Our target is barrier-to-autointegration factor, a small protein known for binding DNA, here from the bdelloid rotifers.

Its sequence is: MSSTTSQKFRDFTSEPLKDKQLNEVPGLGPKLASNLEQSGITKAYELLGIYLTLLKNKEYFELWIRDNAGANRHQAKQCADSIDAFCSQFL

The site we will look at is mostly helical, with a short loop, and mixes aliphatic and aromatic side chains with polar ones. The binder is a nanobody of 116 residues, numbered straight along the chain and not by an antibody scheme.

It starts as: EVQLVESGGGLVQAGGSLGLSCSASGLDGDPLIMGWYRQAPGKQREFVARILSGGIINYADTVKGRFTISRDNAKNTVYLQMNSLKPEDTAVYYCSSWEVKSGSYWGQGTLVTVSS

A model of the two together, with the target as the first chain:
Amino acid sequence: MSSTTSQKFRDFTSEPLKDKQLNEVPGLGPKLASNLEQSGITKAYELLGIYLTLLKNKEYFELWIRDNAGANRHQAKQCADSIDAFCSQFL
Amino acid sequence: EVQLVESGGGLVQAGGSLGLSCSASGLDGDPLIMGWYRQAPGKQREFVARILSGGIINYADTVKGRFTISRDNAKNTVYLQMNSLKPEDTAVYYCSSWEVKSGSYWGQGTLVTVSS
């Protein structure tokens, strides 16, 4: 079952980001969210800020989140796919 | 070899100001993200501020309005101006950098003590 067909993915990529919390981002479980909060990232829009700083490069973002949040390859891909799809819809 | 060296720490009274700097050497290019973290005795290291290569800046809520991060790319140096210091700001302050090829680097830390 692909993460891009889940209800969480569809919700995240089809509506405005607003003040969504990290647990609304596909690929972010409680441990990853806790790690990001320790790095000062508490909202989905802050994670988007990192992605934009990396010039919307999915591979760079995947490396960053693995290095800075301890994501495995699958979690990093899920998160990057979600943010990239959001950007394609709204940016 | 990449090295991050912090300087500017010291003892300051509450309400005072202190400026930290962090010089990076041995870089093969400009880091995409530089920042500051701090660790008080017996506590987890916590985020303070970061500045991204595009000029985007993030601050921890606990320091917004009091601390200012800035960056001199020509010198590969990042600064943290700390104003209106409180005893709760007492910690070892660490400089950090991140870039695609090499990942993360950390400095050795500089102690800031804020007395009441």

On the target, the helices supply Gln38, Ser39, Ile50, Thr53, Leu54, Tyr60, Leu63, Trp64, Asp67 and Asn68, and the loop supplies Gly40 and Ile41. None of these binders has been made or tested, so every structure and outcome you will see is a prediction.

Each design mutates the best nanobody so far, which we call the incumbent. At the outset that is the starting sequence, which the model cannot place reliably on the target.

## Design 1

In the presence of Ile33Trp+Gly103Lys, predicted binding appears diminished. The mutations put a large ring into CDR1 and a positive charge into CDR3. Neither parent nor variant has a reliable placement, so we have no contacts to explain the loss.

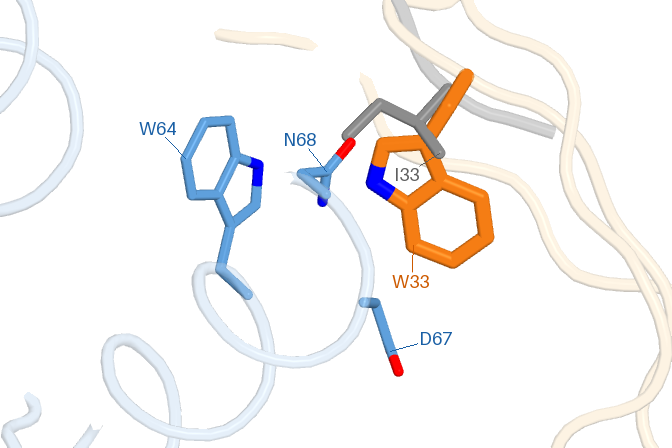
Ile33Trp near target Trp64, Asp67 and Asn68, with the old binder laid onto the new pose; the old side chain is gray, the new one orange and the target's residues blue. Dashes in these pictures mark polar contacts in a single prediction; the discussion ignores those that don't recur across predictions.

## Design 2

In terms of predicted binding, Ile33Pro+Val100Ser is a step backward from the incumbent. Proline constrains the CDR1 backbone, and serine makes a CDR3 position polar. The binding mode is still unresolved, and we cannot say which matters.

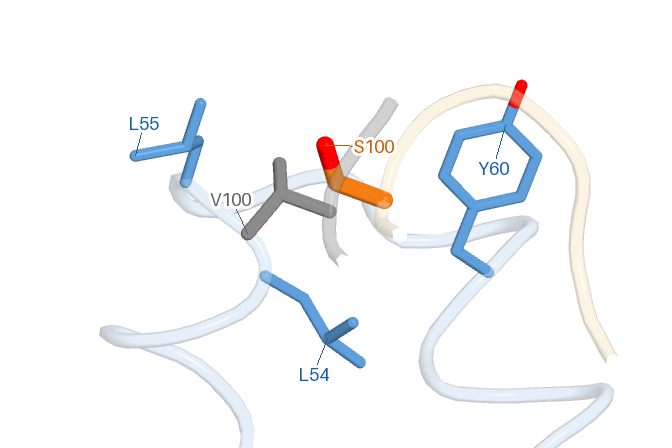
Val100Ser near target Leu54, Leu55 and Tyr60, with the old binder laid onto the new pose.

## Design 3

With Leu32Tyr+Ile33Asn, modelled binding weakens. Two aliphatic neighbours in CDR1 give way to a phenol and a small amide. Again there is no trustworthy complex to tell us why.

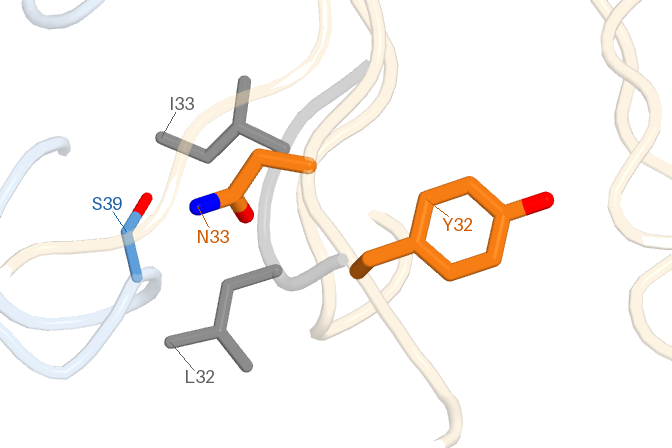
Leu32Tyr+Ile33Asn with target Ser39, the old binder laid onto the new pose.

## Design 4

In the presence of Ile33Val+Leu52Ser, computed binding appears reduced. Both mutations remove hydrophobic bulk, from CDR1 and CDR2 respectively. That may be the cost, but the nanobody's position remains too uncertain to check.

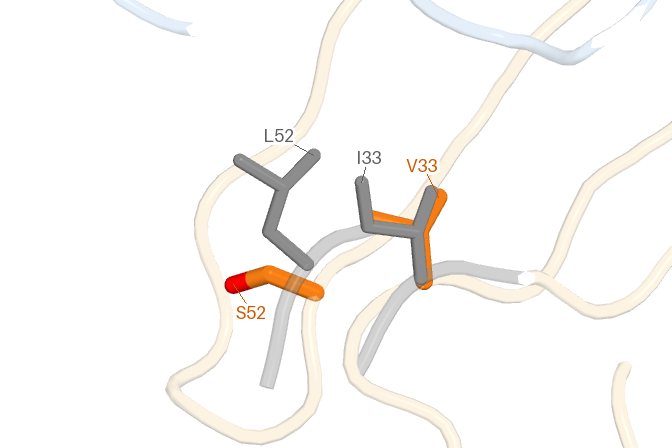
Ile33Val+Leu52Ser, with the old binder laid onto the new pose and no target residue near enough to draw.

## Design 5

For predicted binding, Arg50Lys is a setback. This CDR2 mutation keeps the positive charge but gives up arginine's flat guanidinium group, a versatile hydrogen-bond donor. Charge alone seems insufficient, though we have no dependable contacts to consult. The starting sequence is still the incumbent.

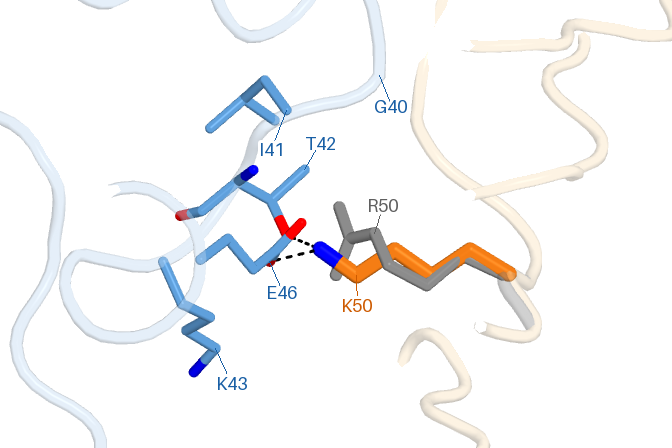
Arg50Lys near target Gly40, Ile41, Thr42, Lys43 and Glu46, with the old binder laid onto the new pose.

## Design 6

With Leu32Phe+Asn58Ser, predicted binding improves. We also get our first well-defined complex. In CDR1, the new Phe32 lies against target Thr53 and Leu54, whose nonpolar surfaces suit a ring. Ser58, in CDR2, has no consistent partner on the target. It is tempting to credit the ring, but the mutations arrive together, and we carry both forward in the new incumbent.

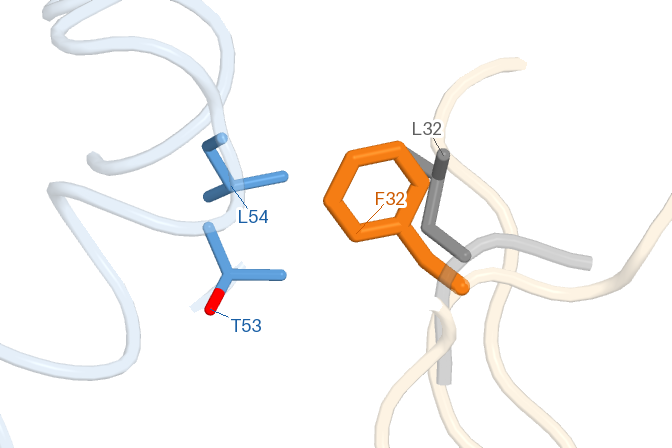
Leu32Phe beside target Thr53 and Leu54.

## Design 7

In the presence of Leu52Ser, modelled binding appears sharply diminished. The incumbent's Leu52 rests on target Ile50 and Thr53, and with serine there the complex is no longer well defined. Because this is a single mutation, we can infer that CDR2 needs a hydrophobic side chain at this spot. A small hydroxyl group is a poor cover for an isoleucine.

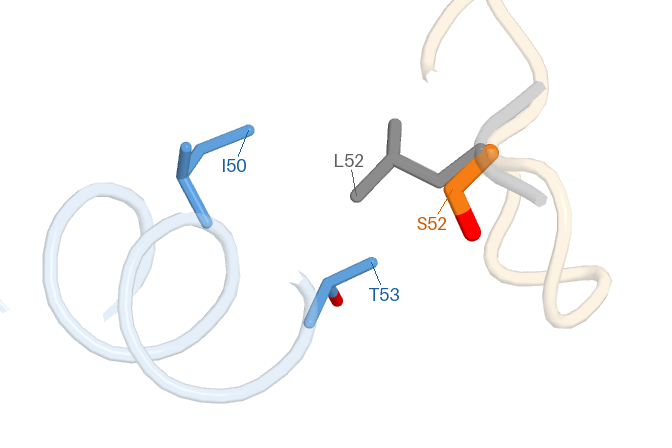
Leu52Ser beside target Ile50 and Thr53, with the variant laid onto the earlier design's pose.

## Design 8

In terms of predicted binding, Arg50Asn+Trp98Tyr is a long step backward. Look at what the old residues do. Arg50 hydrogen-bonds to the backbone of target Ser39 and leans on Ile41. Trp98, in CDR3, sits against target Leu63, Trp64 and Asp67, and hydrogen-bonds to that aspartate.

Asparagine is much shorter than arginine, and tyrosine has a smaller ring with its donor in a different place. The variant loses its defined placement, and either mutation, or both, could be responsible.

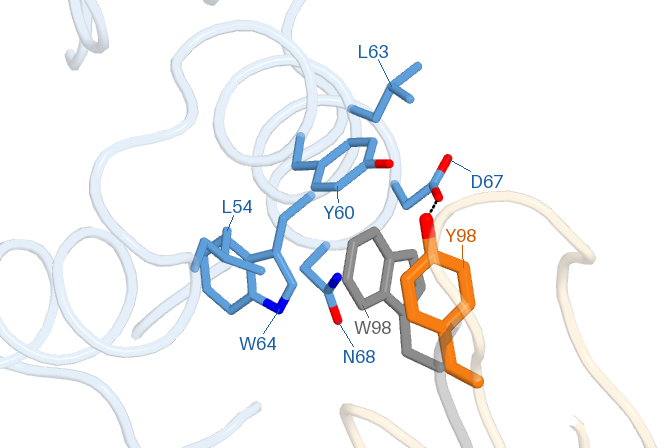
Trp98Tyr among target Leu54, Tyr60, Leu63, Trp64, Asp67 and Asn68.

## Design 9

With Ile56Leu+Gly103Tyr, computed binding weakens. Both positions are on the rim: Ile56 in CDR2 grazes target Gly49 and Thr53, while Gly103 just reaches target Asp67. Yet the variant cannot be placed reliably. Swapping glycine for a bulky ring is the more drastic change, but this design does not separate the two.

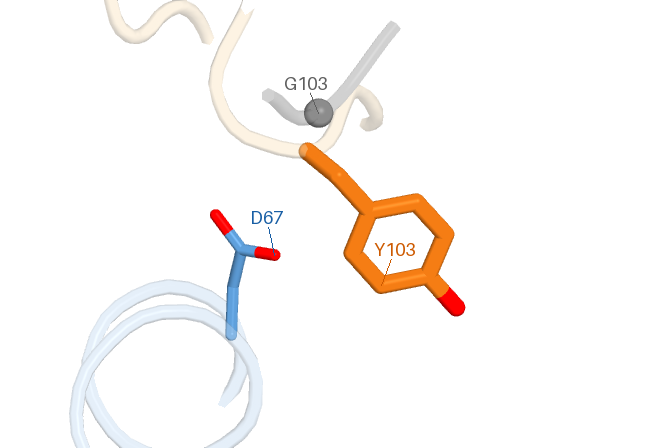
Gly103Tyr near target Asp67.

## Design 10

In the presence of Ile33Val+Ser58Gly, predicted binding appears unaffected. Ile33 rests on target Trp64, and the shorter valine loses that contact. The nanobody's Phe32 now reaches Trp64, which may make up the difference. Position 58 stays clear of the target with either residue. The incumbent stays.

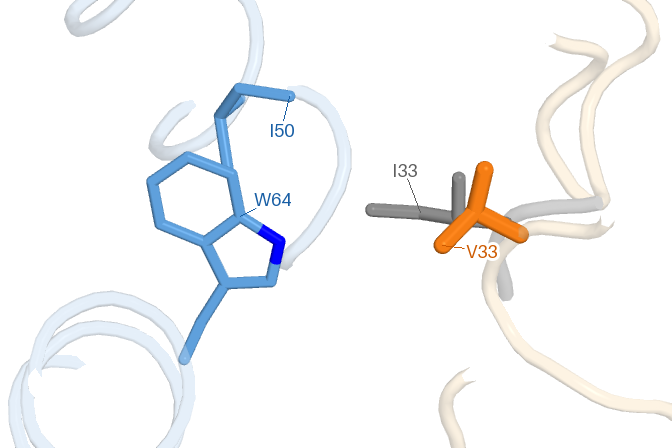
Ile33Val near target Ile50 and Trp64.

## Design 11

For modelled binding, Ile56Leu is neither a gain nor a loss. Isoleucine's light touch on target Gly49 and Thr53 disappears with leucine, apparently at little cost, and we keep the incumbent. This also points to Gly103Tyr as the likely source of the loss in design 9.

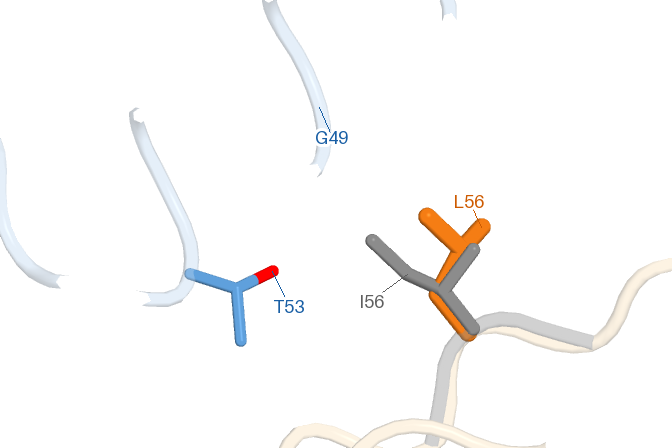
Ile56Leu near target Gly49 and Thr53.

## Design 12

With Phe32Ser+Val100Ala, predicted binding holds steady. Serine gives up the ring's packing on target Thr53 and Leu54 and only brushes Thr53. Alanine still meets target Tyr60, as valine does.

Why is there no penalty? Possibly because other nanobody residues fill in: Pro31 now lies against target Leu54 and Leu55, and Trp98 also reaches Leu54. Neither mutation is kept.

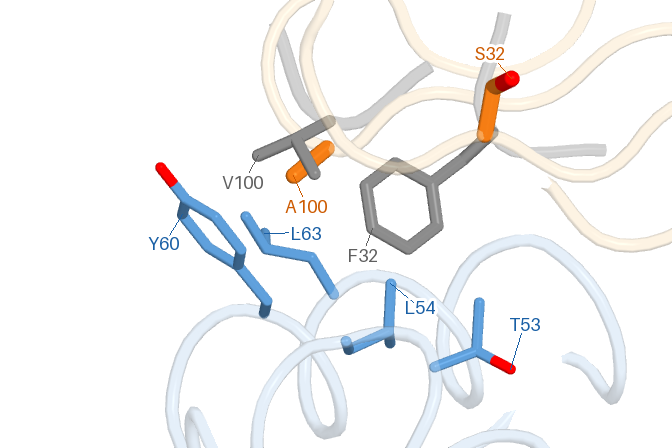
Phe32Ser+Val100Ala with target Thr53, Leu54, Tyr60 and Leu63.

## Design 13

In the presence of Val100Pro, computed binding appears enhanced. Like valine, proline sits against target Tyr60, but around it the nanobody's Phe32 gains contact with Tyr60, and Trp98 with target Leu54. Proline rings pair well with aromatic faces, and they also restrict the backbone, so a better-organized CDR3 is a plausible explanation. This becomes the incumbent.

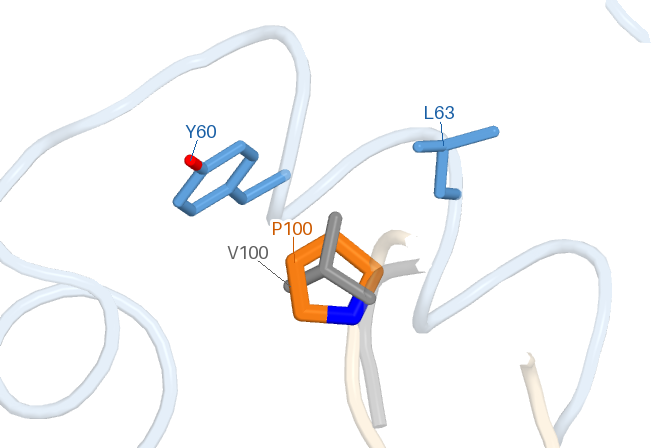
Val100Pro beside target Tyr60 and Leu63.

## Design 14

In terms of predicted binding, Ile33Phe is level with the incumbent. Isoleucine's main partner is target Trp64, while phenylalanine spreads across Ile50, Thr53, Leu54 and Trp64. The nanobody's Pro31 also picks up target Leu54, and its Ile56 settles against Gly49.

But next door, Phe32 loses its hold on target Thr53, Leu54 and Tyr60. The two rings seem to compete for the same surface, and the mutation is not kept.

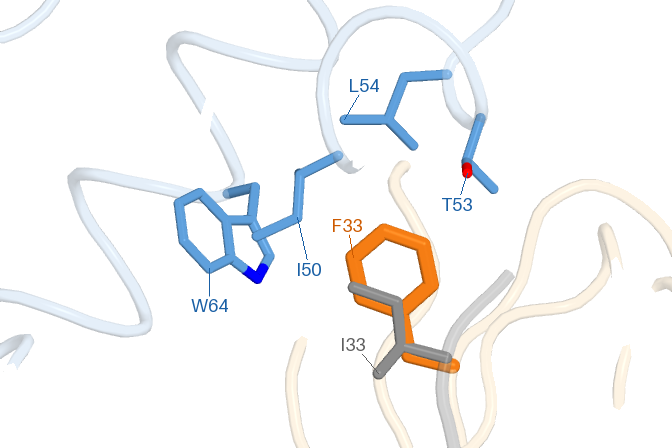
Ile33Phe among target Ile50, Thr53, Leu54 and Trp64.

## Design 15

With Ile33Phe+Ser104Asn, modelled binding stays about the same. Phe33 covers the same patch as before, Phe32 again lets go, and Pro31 meets target Leu54 and Tyr60. In CDR3, Ser104 only skims target Asp67 and Asn68, whereas asparagine hydrogen-bonds to the Asp67 backbone. That bond brings no evident gain, perhaps because it replaces bonds to water. The incumbent is unchanged.

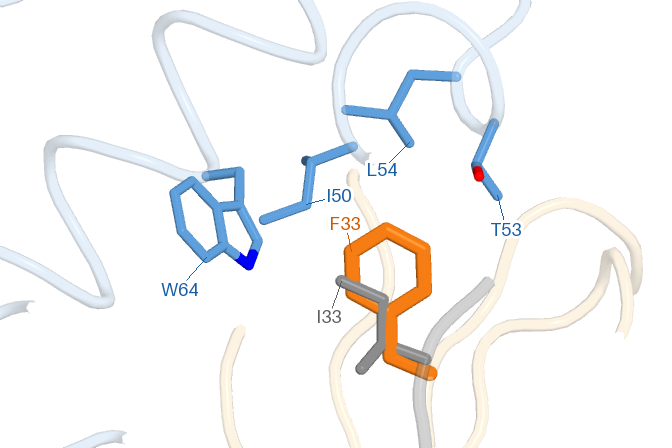
Ile33Phe, here accompanied by Ser104Asn, with target Ile50, Thr53, Leu54 and Trp64 drawn.

## Design 16

In the presence of Phe32Leu, predicted binding appears diminished. In this incumbent, Phe32 lies across target Thr53, Leu54, Leu55 and Tyr60, while leucine makes only glancing contact with Thr53 and Leu54. Unlike in design 12, no neighbour gains a contact, so the likely cost is hydrophobic surface left uncovered.

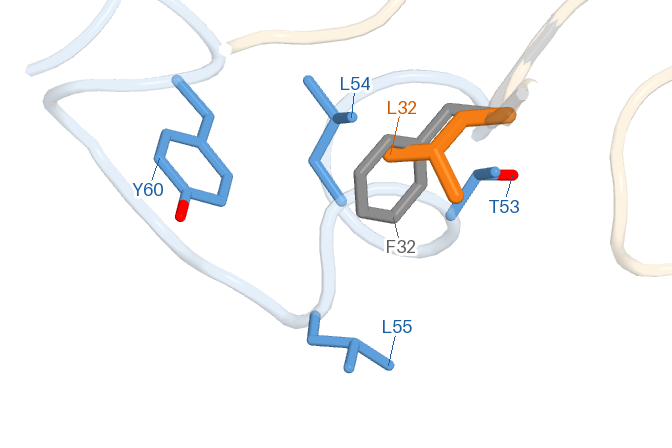
Phe32Leu beside target Thr53, Leu54, Leu55 and Tyr60.

## Design 17

For predicted binding, Ser104Lys is an improvement over the incumbent. Where serine hardly reaches target Asp67 and Asn68, the longer lysine hydrogen-bonds to Asn68. Its positive charge may also suit the nearby aspartate, though no salt bridge is seen.

CDR1 shifts as well: Pro31 takes up target Leu54 and Tyr60, while Phe32 withdraws from those residues and largely from Thr53. The gain may therefore reflect more than the new bond. Lys104 is carried forward.

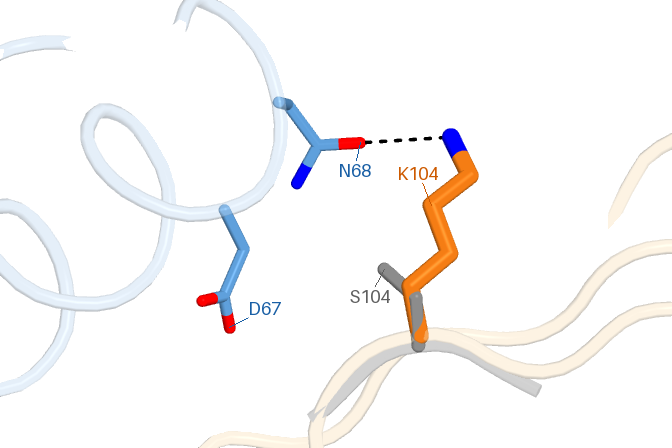
Ser104Lys beside target Asp67 and Asn68.

## Design 18

With Gly103Ala, computed binding weakens. Both residues just brush target Asp67, so the contacts do not explain it. Glycine may allow a backbone shape that other residues resist, which would fit the losses in the designs carrying lysine or tyrosine here.

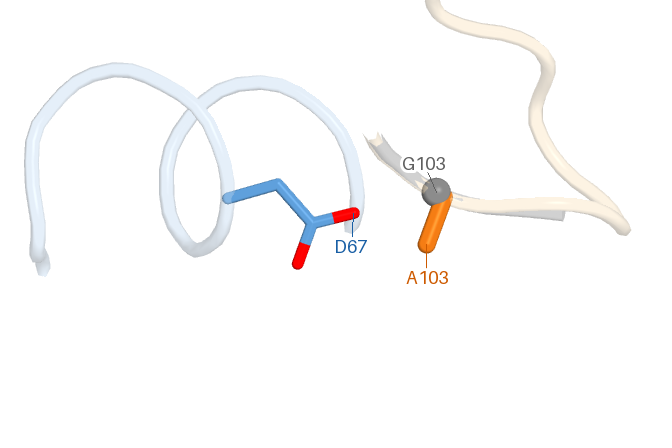
Gly103Ala near target Asp67.

## Design 19

In the presence of Phe32Leu+Ile33Phe, predicted binding appears enhanced. By now Phe32 only grazes target Thr53, and leucine in its place makes no lasting contact. Position 33 extends from target Ile50 and Trp64 to take in Thr53 and Leu54 too. Farther away, the framework's Gln44 gains a hydrogen bond to target Gln38.

Remember that on the previous incumbent, Phe32Leu alone is predicted to hurt and Ile33Phe alone to be neutral. Moving the ring along by one position may avoid competition between rings, but Lys104 is now present too, so we cannot divide the credit. Both mutations are kept.

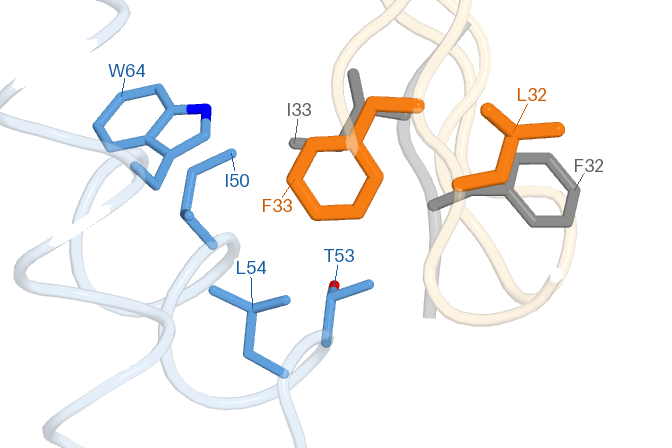
Phe32Leu+Ile33Phe with target Ile50, Thr53, Leu54 and Trp64.

## What this target wants

Design 19 is the best overall, with a confidently modelled interface and predicted binding far better than at the start. It carries Ile33Phe+Asn58Ser+Val100Pro+Ser104Lys, and position 32 is back to its original leucine.

Its sequence is: EVQLVESGGGLVQAGGSLGLSCSASGLDGDPLFMGWYRQAPGKQREFVARILSGGIISYADTVKGRFTISRDNAKNTVYLQMNSLKPEDTAVYYCSSWEPKSGKYWGQGTLVTVSS

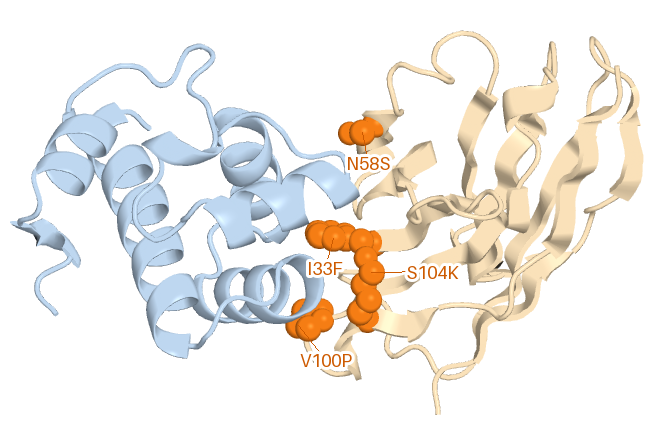
The final complex, with the target pale blue, the nanobody pale orange and the side chains that differ from the start as orange spheres.

So what do the predictions favor? At the centre, they favor hydrophobic cover for target Ile50, Thr53, Leu54, Tyr60, Leu63 and Trp64. The nanobody provides an aromatic ring at 33, leucine at 52, tryptophan at 98, and prolines at 31 and 100 against the tyrosine. Ile56 adds a more dispensable contact with target Thr53.

Around that centre, they favor hydrogen-bond donors with reach. The nanobody's Arg50 bonds to the backbone of target Ser39 and Gly40, its Trp98 to Asp67, and its Lys104 to Asn68. The framework joins in, with Phe47 against target Ser39 and Gly40, and Gln44 bonded to Gln38.

They argue against a small polar residue at nanobody position 52, against replacing Arg50, alone or together with Trp98, and against adding a side chain at Gly103. In CDR1 they favor one well-placed ring, since a second beside it brings no predicted gain on its own. Judge each mutation there by what its neighbours lose as well as by what it gains.